# Tuning a minibinder for a putative bacterial zinc protease

The target is a bacterial protein annotated as containing a putative ATP-dependent zinc protease domain. The sequence used here may be just one domain of it.

Target sequence: MSGPRRNRRGRRRLTTIGWRERVSLPDFDLTRIRAKIDTGAQTSALHAVRPEFTEQDDGEWISFELYPRRRSRRDAVRVSAKIVDRRWIKSSNGERELRPVISTQLELGDEAWEAEFTLTNRDSMSYRMILGRSALRGRFTIDSGLSYLLSGGE

Our starting point is a helical minibinder of 73 residues.

Starting design: MNKEEKKAYKQAKKFAEKLYDQGKPKKQIKKEVIEFFKKKQNPNKKESSDELFPIVVLLYYMVKDVVKEKKKQ

Here is the predicted structure of the unmutated complex.
């Protein structure tokens, strides 16, 4: 399912999410992944390690490892996705980094859509996934004082 | 990148061009260039792929671009 279901209805309000939520990445068979909502970022980012690039008939692919569990590296999951772009991303410290960009299905609450993620090492960050403006546009409003409004509980 | 990483990157690019001229396939060039760069940075240090992730991406695209440019010639 793509796009907000009620944008054409005019008076329909967007669903409110907190400054952090738990989301699913169904293409990777992952659920309840913590994500920070980061309106300072245009494109979402996902912590990835041990990248391997593969050329296939339909384009270039990348396989990589994700850590779905908070504060654990023991349960790394290896996944693959098609590379849709490469982008230079300027981090909050001003340094630029070239990142592959993938597109994969993202689920949050009742919404499911294709979202772009830059892949990078976020080992030093408290959130391995951030959702940027491009993933959120037209779908949600954000309450900066609340957490996990759609993902149920802690 | 720091000064030493920039130097190693330039050497890695020259190495990629040499491997292409030797007729090696792109997949092998990518593998050898990444190994070349790692040894230039940390000849005696145990490897950590997590620490090298941004560089691996950069080198991958550098090799792809070298091969693409060489094919135009």
């Amino acid at each position: 399912m793509s796009g907000p279901r009620r944008n054409r209805r005019g008076r329909r309000r967007l669903t409110t999410i907190g400054w952090r939520e738990r989301v699913s990445l169904p293409d990777f068979d992952l659920t309840r992944i913590r994500a920070k909502i980061d309106t300072g970022a245009q494109t979402s980012a996902l912590h990835a390690v041990r990248p391997e690039f593969t050329e296939q008939d339909d384009g270039e692919w990348i396989s990589f490892e994700l850590y779905p569990r908070r504060r654990s590296r023991r349960d790394a999951v290896r996944v693959s996705a098609k590379i849709v772009d490469r982008r230079w991303i300027k981090s909050s410290n001003g340094e630029r980094e070239l990142r592959p960009v993938i597109s994969t299905q993202l689920e949050l609450g009742d919404e499911a859509w294709e979202a772009e993620f830059t892949l990078t090492n976020r080992d030093s960050m408290s959130y391995r996934m951030i959702l940027g403006r491009s993933a959120l546009r037209g779908r949600f409003t954000i309450d900066s004082g609340l957490s996990y409004l759609l993902s149920g509980g802690e | 990148m720091n000064k030493e990483e920039k130097k190693a990157y330039k050497q890695a690019k020259k190495f990629a061009e040499k491997l292409y001229d030797q007729g090696k396939p792109k997949k092998q060039i990518k593998k050898e260039v990444i190994e070349f760069f790692k040894k230039k940075q940390n000849p005696n240090k145990k490897e950590s792929s997590d620490e090298l992730f941004p560089i691996v991406v950069l080198l991958y695209y550098m090799v792809k671009d070298v091969v693409k440019e060489k094919k135009k010639q």

The site is a patch of strands and loops, where nonpolar target residues such as Phe53, Trp88, Leu98 and Pro100 sit among charged ones such as Glu60, Arg86 and Glu97. The binder lays its third helix across this patch, with its second helix reaching the edge.

All structures and binding outcomes here are computed predictions, not laboratory measurements. Each round makes one or two substitutions in the working design, the best one so far, and is judged against it.

## Round 1: P54Q

With P54Q, predicted binding to the target rises. The binder's Pro54, in helix 3, rests against the target's Glu97. Glutamine keeps that contact and adds a hydrogen bond, which proline's side chain cannot make. It also restores the backbone NH that proline lacks, so a more regular helix may be part of the gain. The substitution joins the working design.

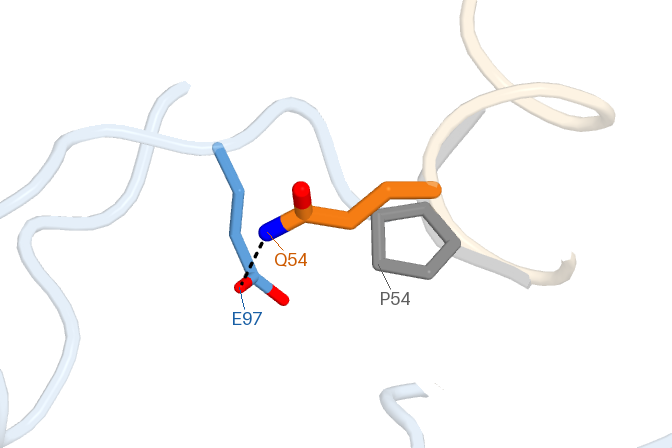
P54Q beside the target's Glu97, with the old side chain in gray, the new one in orange and target residues in blue. In every panel, a dashed line is a polar contact in that particular model; a bond that most other predictions lack is treated as absent in the text.

## Round 2: D50E and Y61F

Carrying D50E and Y61F, the binder is predicted to attach far more firmly. Both sit in helix 3. At binder position 50, aspartate only leans on the target's Asn121, while the longer glutamate also hydrogen bonds to the backbone of Asp123 and Ser124 and to the Ser124 side chain.

At position 61, the ring loses its hydroxyl, keeps the target's Arg86 and Leu98, and trades Phe53 for Pro100, a setting that plausibly suits a purely nonpolar ring. The binder's Val57 picks up the target's Arg99, although Gln54 loses its hydrogen bond. We can't divide the credit between the substitutions, and both carry forward.

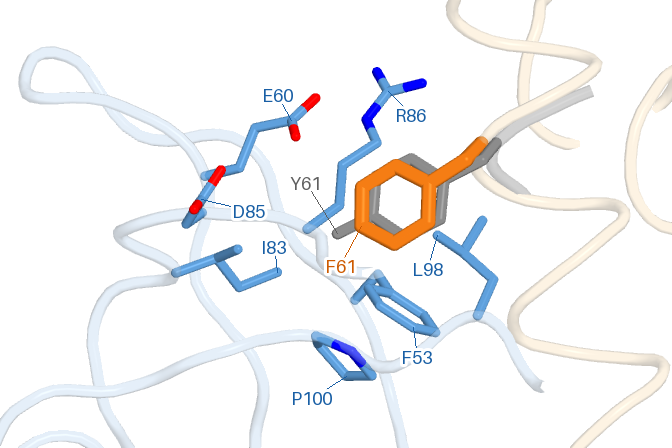
Y61F among target residues including Arg86, Leu98 and Pro100.

## Round 3: E5H and K38L

The expectation is that E5H with K38L leaves binding essentially unchanged. Binder position 5 is in helix 1 and position 38 in helix 2. Neither makes lasting contact with the target before or after, which probably explains why removing these charges matters so little. The working design stays as it is.

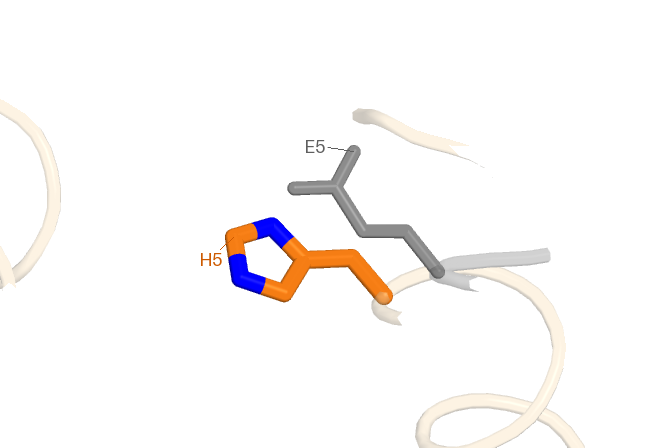
E5H, with no target residue close enough to draw.

## Round 4: S49E and K64V

The modelled grip of the S49E, K64V variant neither tightens nor loosens. In helix 3, the binder's Glu49 keeps a backbone hydrogen bond to the target's Asn121 but loses the one serine's side chain made. Its neighbor Glu50 lets go of the target's Ser124.

Farther along, the binder's Lys64 forms a salt bridge with the target's Glu60 but also lies near the positive Arg86. Valine only grazes them, giving up attraction and repulsion together, and the binder's Lys26 pairs with Glu60. These effects may cancel. Neither substitution is kept.

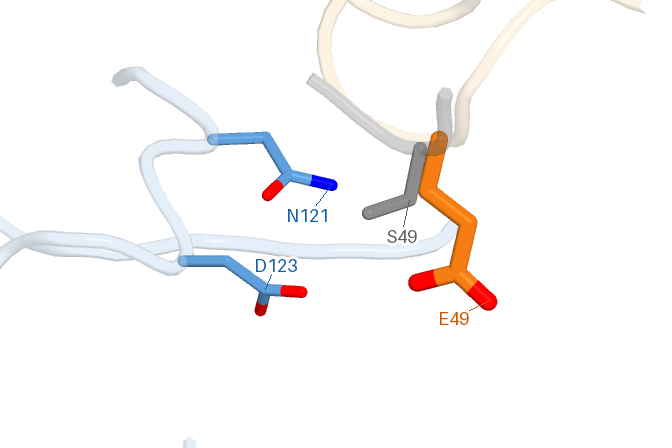
S49E near the target's Asn121 and Asp123.

## Round 5: K30H and V56I

The K30H, V56I form is predicted to bind better than the working design. The binder's Lys30, in helix 2, has no stable partner on the target by this stage, whereas histidine sets its ring against the target's Phe53. Nearby, the binder's Lys26 settles against the target's Glu55.

In helix 3, Ile56 only brushes the target's Pro51 and Phe53, as valine did. The new ring contact is an attractive explanation, but the two substitutions are not tested apart. Both enter the working design.

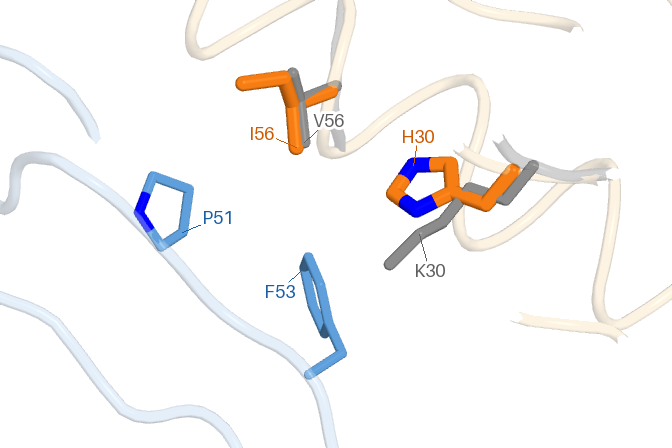
V56I and K30H beside the target's Pro51 and Phe53.

## Round 6: A12G and S49E

For the variant with A12G and S49E, predicted affinity is lower. Binder position 12, in helix 1, stays clear of the target. This time Glu49 forms salt bridges with the target's Arg50 and Arg73, but serine's side-chain bond to Asn121 goes, as do the binder Glu50's bonds to the backbone of Asp123 and Ser124.

Glycine tends to destabilize helices, and S49E was tolerated in round 4, so A12G is a reasonable suspect, though an unproven one. We keep neither.

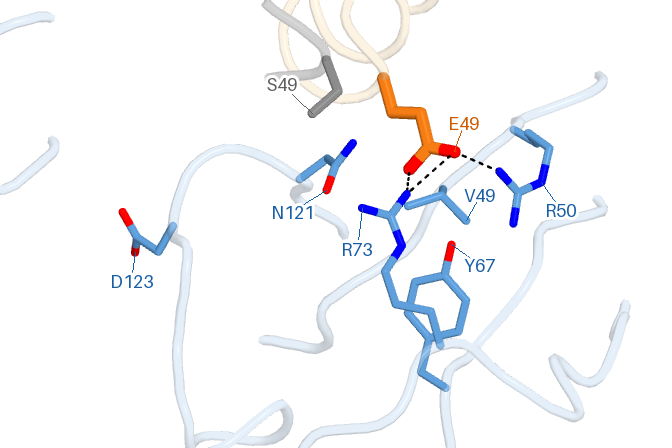
S49E with target residues including Arg50, Arg73 and Asn121.

## Round 7: K24Y and S49E

Given K24Y and S49E, computed binding stays about level. Binder position 24 lies in a loop and engages the target as neither lysine nor tyrosine. Glu49 again retains only the backbone bond to the target's Asn121, while the binder's Glu50 releases Ser124 and touches Arg122. This polar corner seems able to rearrange at little cost. The working design is unchanged.

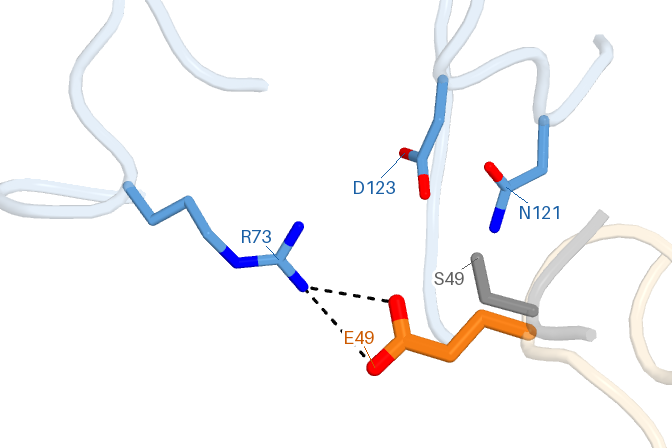
S49E near the target's Arg73, Asn121 and Asp123.

## Round 8: Q11N

Carrying Q11N, the binder should attach about as firmly, according to the prediction. The substitution shortens an amide side chain in helix 1 that has no steady partner on the target in either form. It is not carried forward.

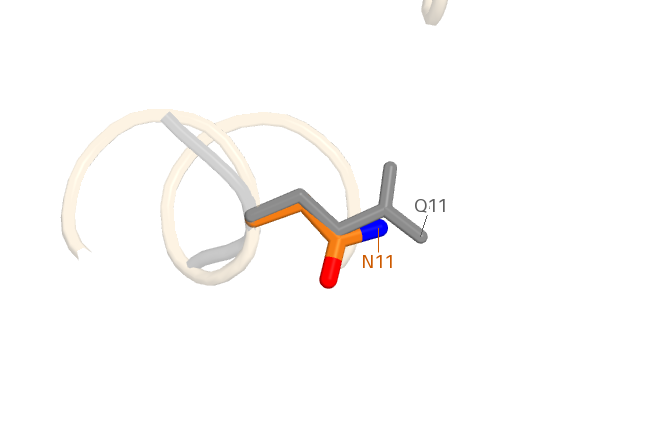
Q11N, with no target residue within drawing range.

## Round 9: Y60L

The prediction is that Y60L weakens binding. The binder's Tyr60, in helix 3, does two jobs: it lies against the target's Phe53 and Glu60, and it hydrogen bonds to that glutamate. Leucine keeps the Phe53 contact but loses Glu60 entirely. A spot that is part greasy and part charged seems to suit a ring with a polar tip, so tyrosine stays.

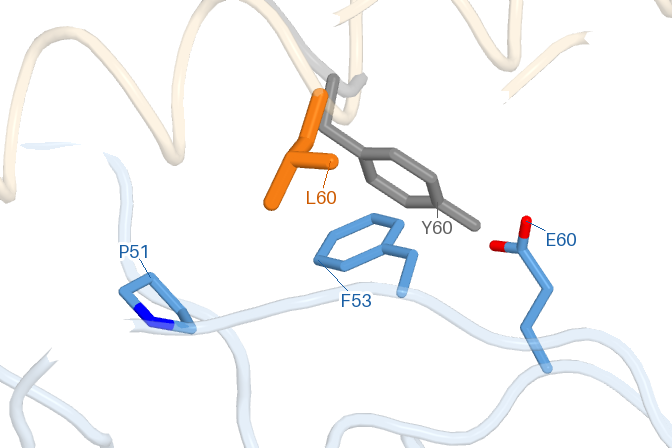
Y60L beside the target's Pro51, Phe53 and Glu60.

## Round 10: E50W

The predicted grip of the E50W variant loosens. Tryptophan at binder position 50 still touches the target's Asn121 but makes none of glutamate's hydrogen bonds to Asp123 and Ser124. A bulky, largely nonpolar ring may be a poor match for this polar loop. The working design retains Glu50.

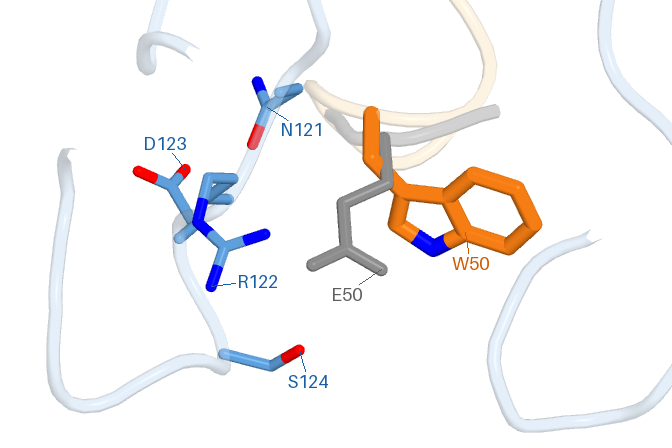
E50W next to the target's Asn121, Arg122, Asp123 and Ser124.

## Round 11: K38L

The K38L form is predicted to perform on a par with the working design. Tested alone, this helix 2 substitution agrees with round 3: neither lysine nor leucine engages the target, so the added hydrophobicity has no evident partner there. Lysine remains.

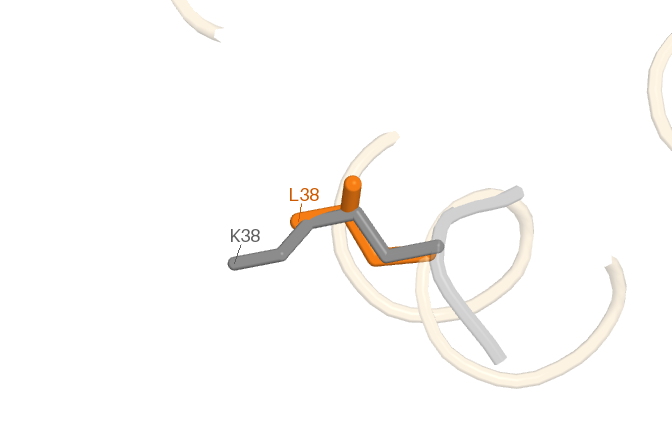
K38L, with no target residue near enough to show.

## Round 12: F53Y and D65Y

With F53Y and D65Y, expected affinity is lower than the working design's. The binder's Phe53, in helix 3, nestles among the target's Ala48, Pro51, Leu119, Thr120 and Asn121. Tyrosine keeps all of these and adds a hydrogen bond to the Leu119 backbone.

At the helix's far end, however, Tyr65 gives up the salt bridge from the binder's Asp65 to the target's Arg86 and finds nothing in its place. The binder's Phe61 also slips off the target's Pro100. The lost salt bridge is a plausible cause, but the hydroxyl at position 53 could carry its own cost. Both substitutions are dropped.

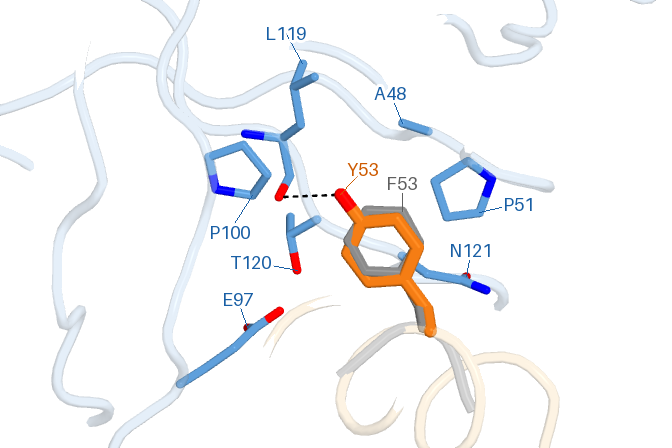
F53Y surrounded by target residues including Ala48, Pro51, Leu119 and Thr120.

## Round 13: E50L and F61R

Given E50L and F61R, predicted binding drops sharply. Leucine at binder position 50 loses touch with the target's Asn121 loop altogether. Arginine at 61 holds on to the target's Leu98 but loses Arg86 and Pro100, and it puts a positive charge where a ring used to lie against a positive residue. Either could hurt, and this round can't separate them. Neither is kept.

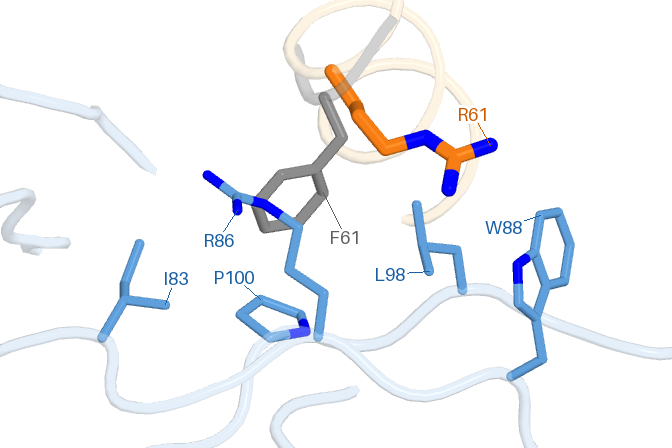
F61R near target residues including Arg86, Leu98 and Pro100.

## Round 14: Q28E and L52R

Carrying Q28E and L52R, the binder is expected to hold on with much the same firmness. Binder position 28 is in helix 2, and position 52, despite belonging to helix 3, also makes no sustained contact with the target. Neither new charge finds a partner across the interface, and the working design stands.

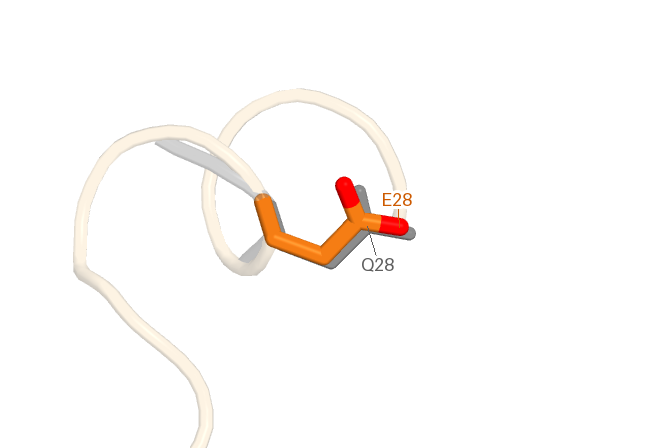
Q28E, with no target residue close enough to appear.

## Round 15: Q28E and I34V

The forecast is that Q28E with I34V leaves binding about where it was. Both binder positions are in helix 2 and off the interface before and after. Trimming a methyl group from Ile34 apparently does little to the binding face. We adopt neither substitution.

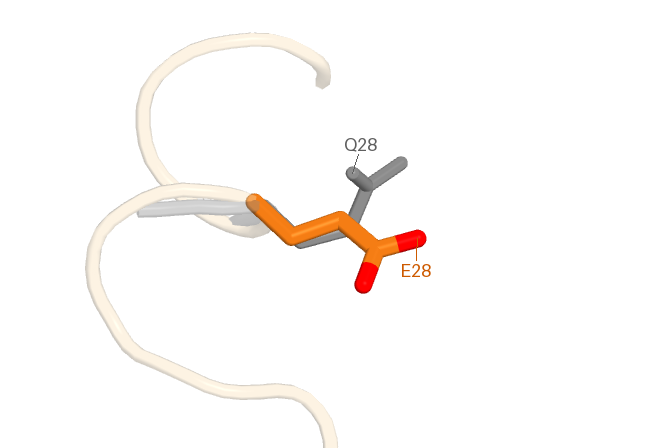
Q28E, again without any target residue in drawing range.

## Round 16: E50R

The computed grip of the E50R variant is neither noticeably tighter nor looser. Arginine at binder position 50 keeps contact with the target's Asn121 but loses the hydrogen bonds to Asp123 and Ser124, while the binder's Ser49 gains one to Asp123.

So neither glutamate's bonds nor its negative charge is essential. Read alongside tryptophan and leucine, this suggests a preference for a long, flexible, polar side chain. With no gain from the switch, Glu50 stays.

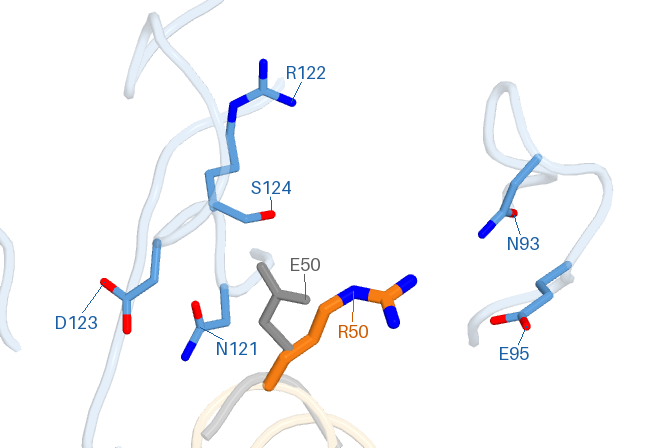
E50R with target residues including Asn121, Arg122, Asp123 and Ser124.

## Round 17: F61N

The F61N form is predicted to bind far worse than the working design. Like arginine before it, asparagine at binder position 61 keeps only the target's Leu98 and loses Arg86 and Pro100. The binder's Val57 also comes away from the target's Arg99. Since this substitution comes alone, it shows that position 61 matters, probably because a small polar amide cannot cover the surface a phenyl ring does. Phe61 is retained.

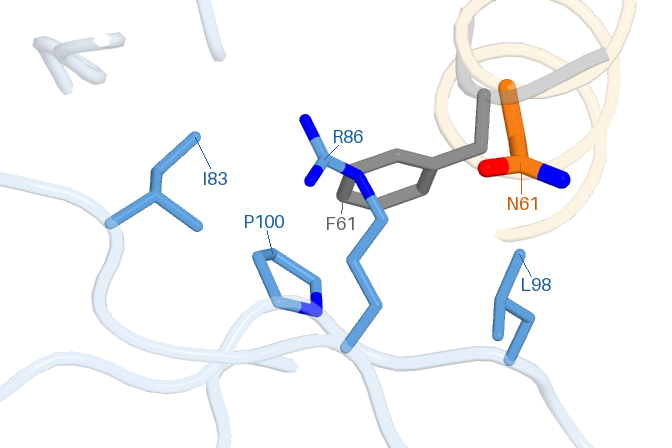
F61N beside the target's Ile83, Arg86, Leu98 and Pro100.

## What this target wants

The best design overall is the one from round 5, carrying K30H, D50E, P54Q, V56I and Y61F. It is predicted to bind far better than the start, and its interface is modelled with confidence.

Final design: MNKEEKKAYKQAKKFAEKLYDQGKPKKQIHKEVIEFFKKKQNPNKKESSEELFQIIVLLYFMVKDVVKEKKKQ

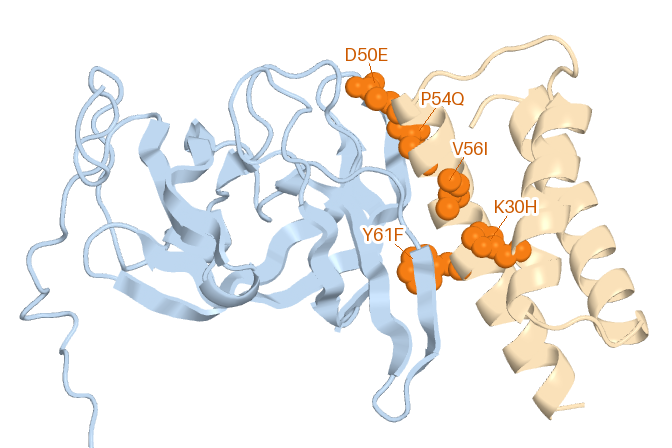
The final complex, with the target in pale blue, the binder in pale orange and the side chains that differ from the start as orange spheres.

The predictions favor a helix 3 with aromatic anchors. The clearest is the binder's Phe61, against the target's Arg86, Leu98 and Pro100. The binder's Tyr60 offers a ring to the target's Phe53 and a hydroxyl to Glu60, while the binder's own Phe53 sits by the target's Ala48, Pro51 and Leu119. The binder's Val57 and Leu58, never varied, add nonpolar contact with the target's Pro100 and Trp88.

Around this core, the predictions favor polar binder residues: a long, flexible one at 50 for the target's Asn121 loop, glutamine over proline at 54 beside Glu97, and probably aspartate at 65 for Arg86. His30 and Ile56 are favored as a pair.

The things to avoid in the binder, by these predictions, are a polar or charged replacement for the ring at 61, leucine at 60, a bulky nonpolar residue at 50 and possibly glycine within helix 1. None of the variants that change only positions away from the interface offers a predicted gain.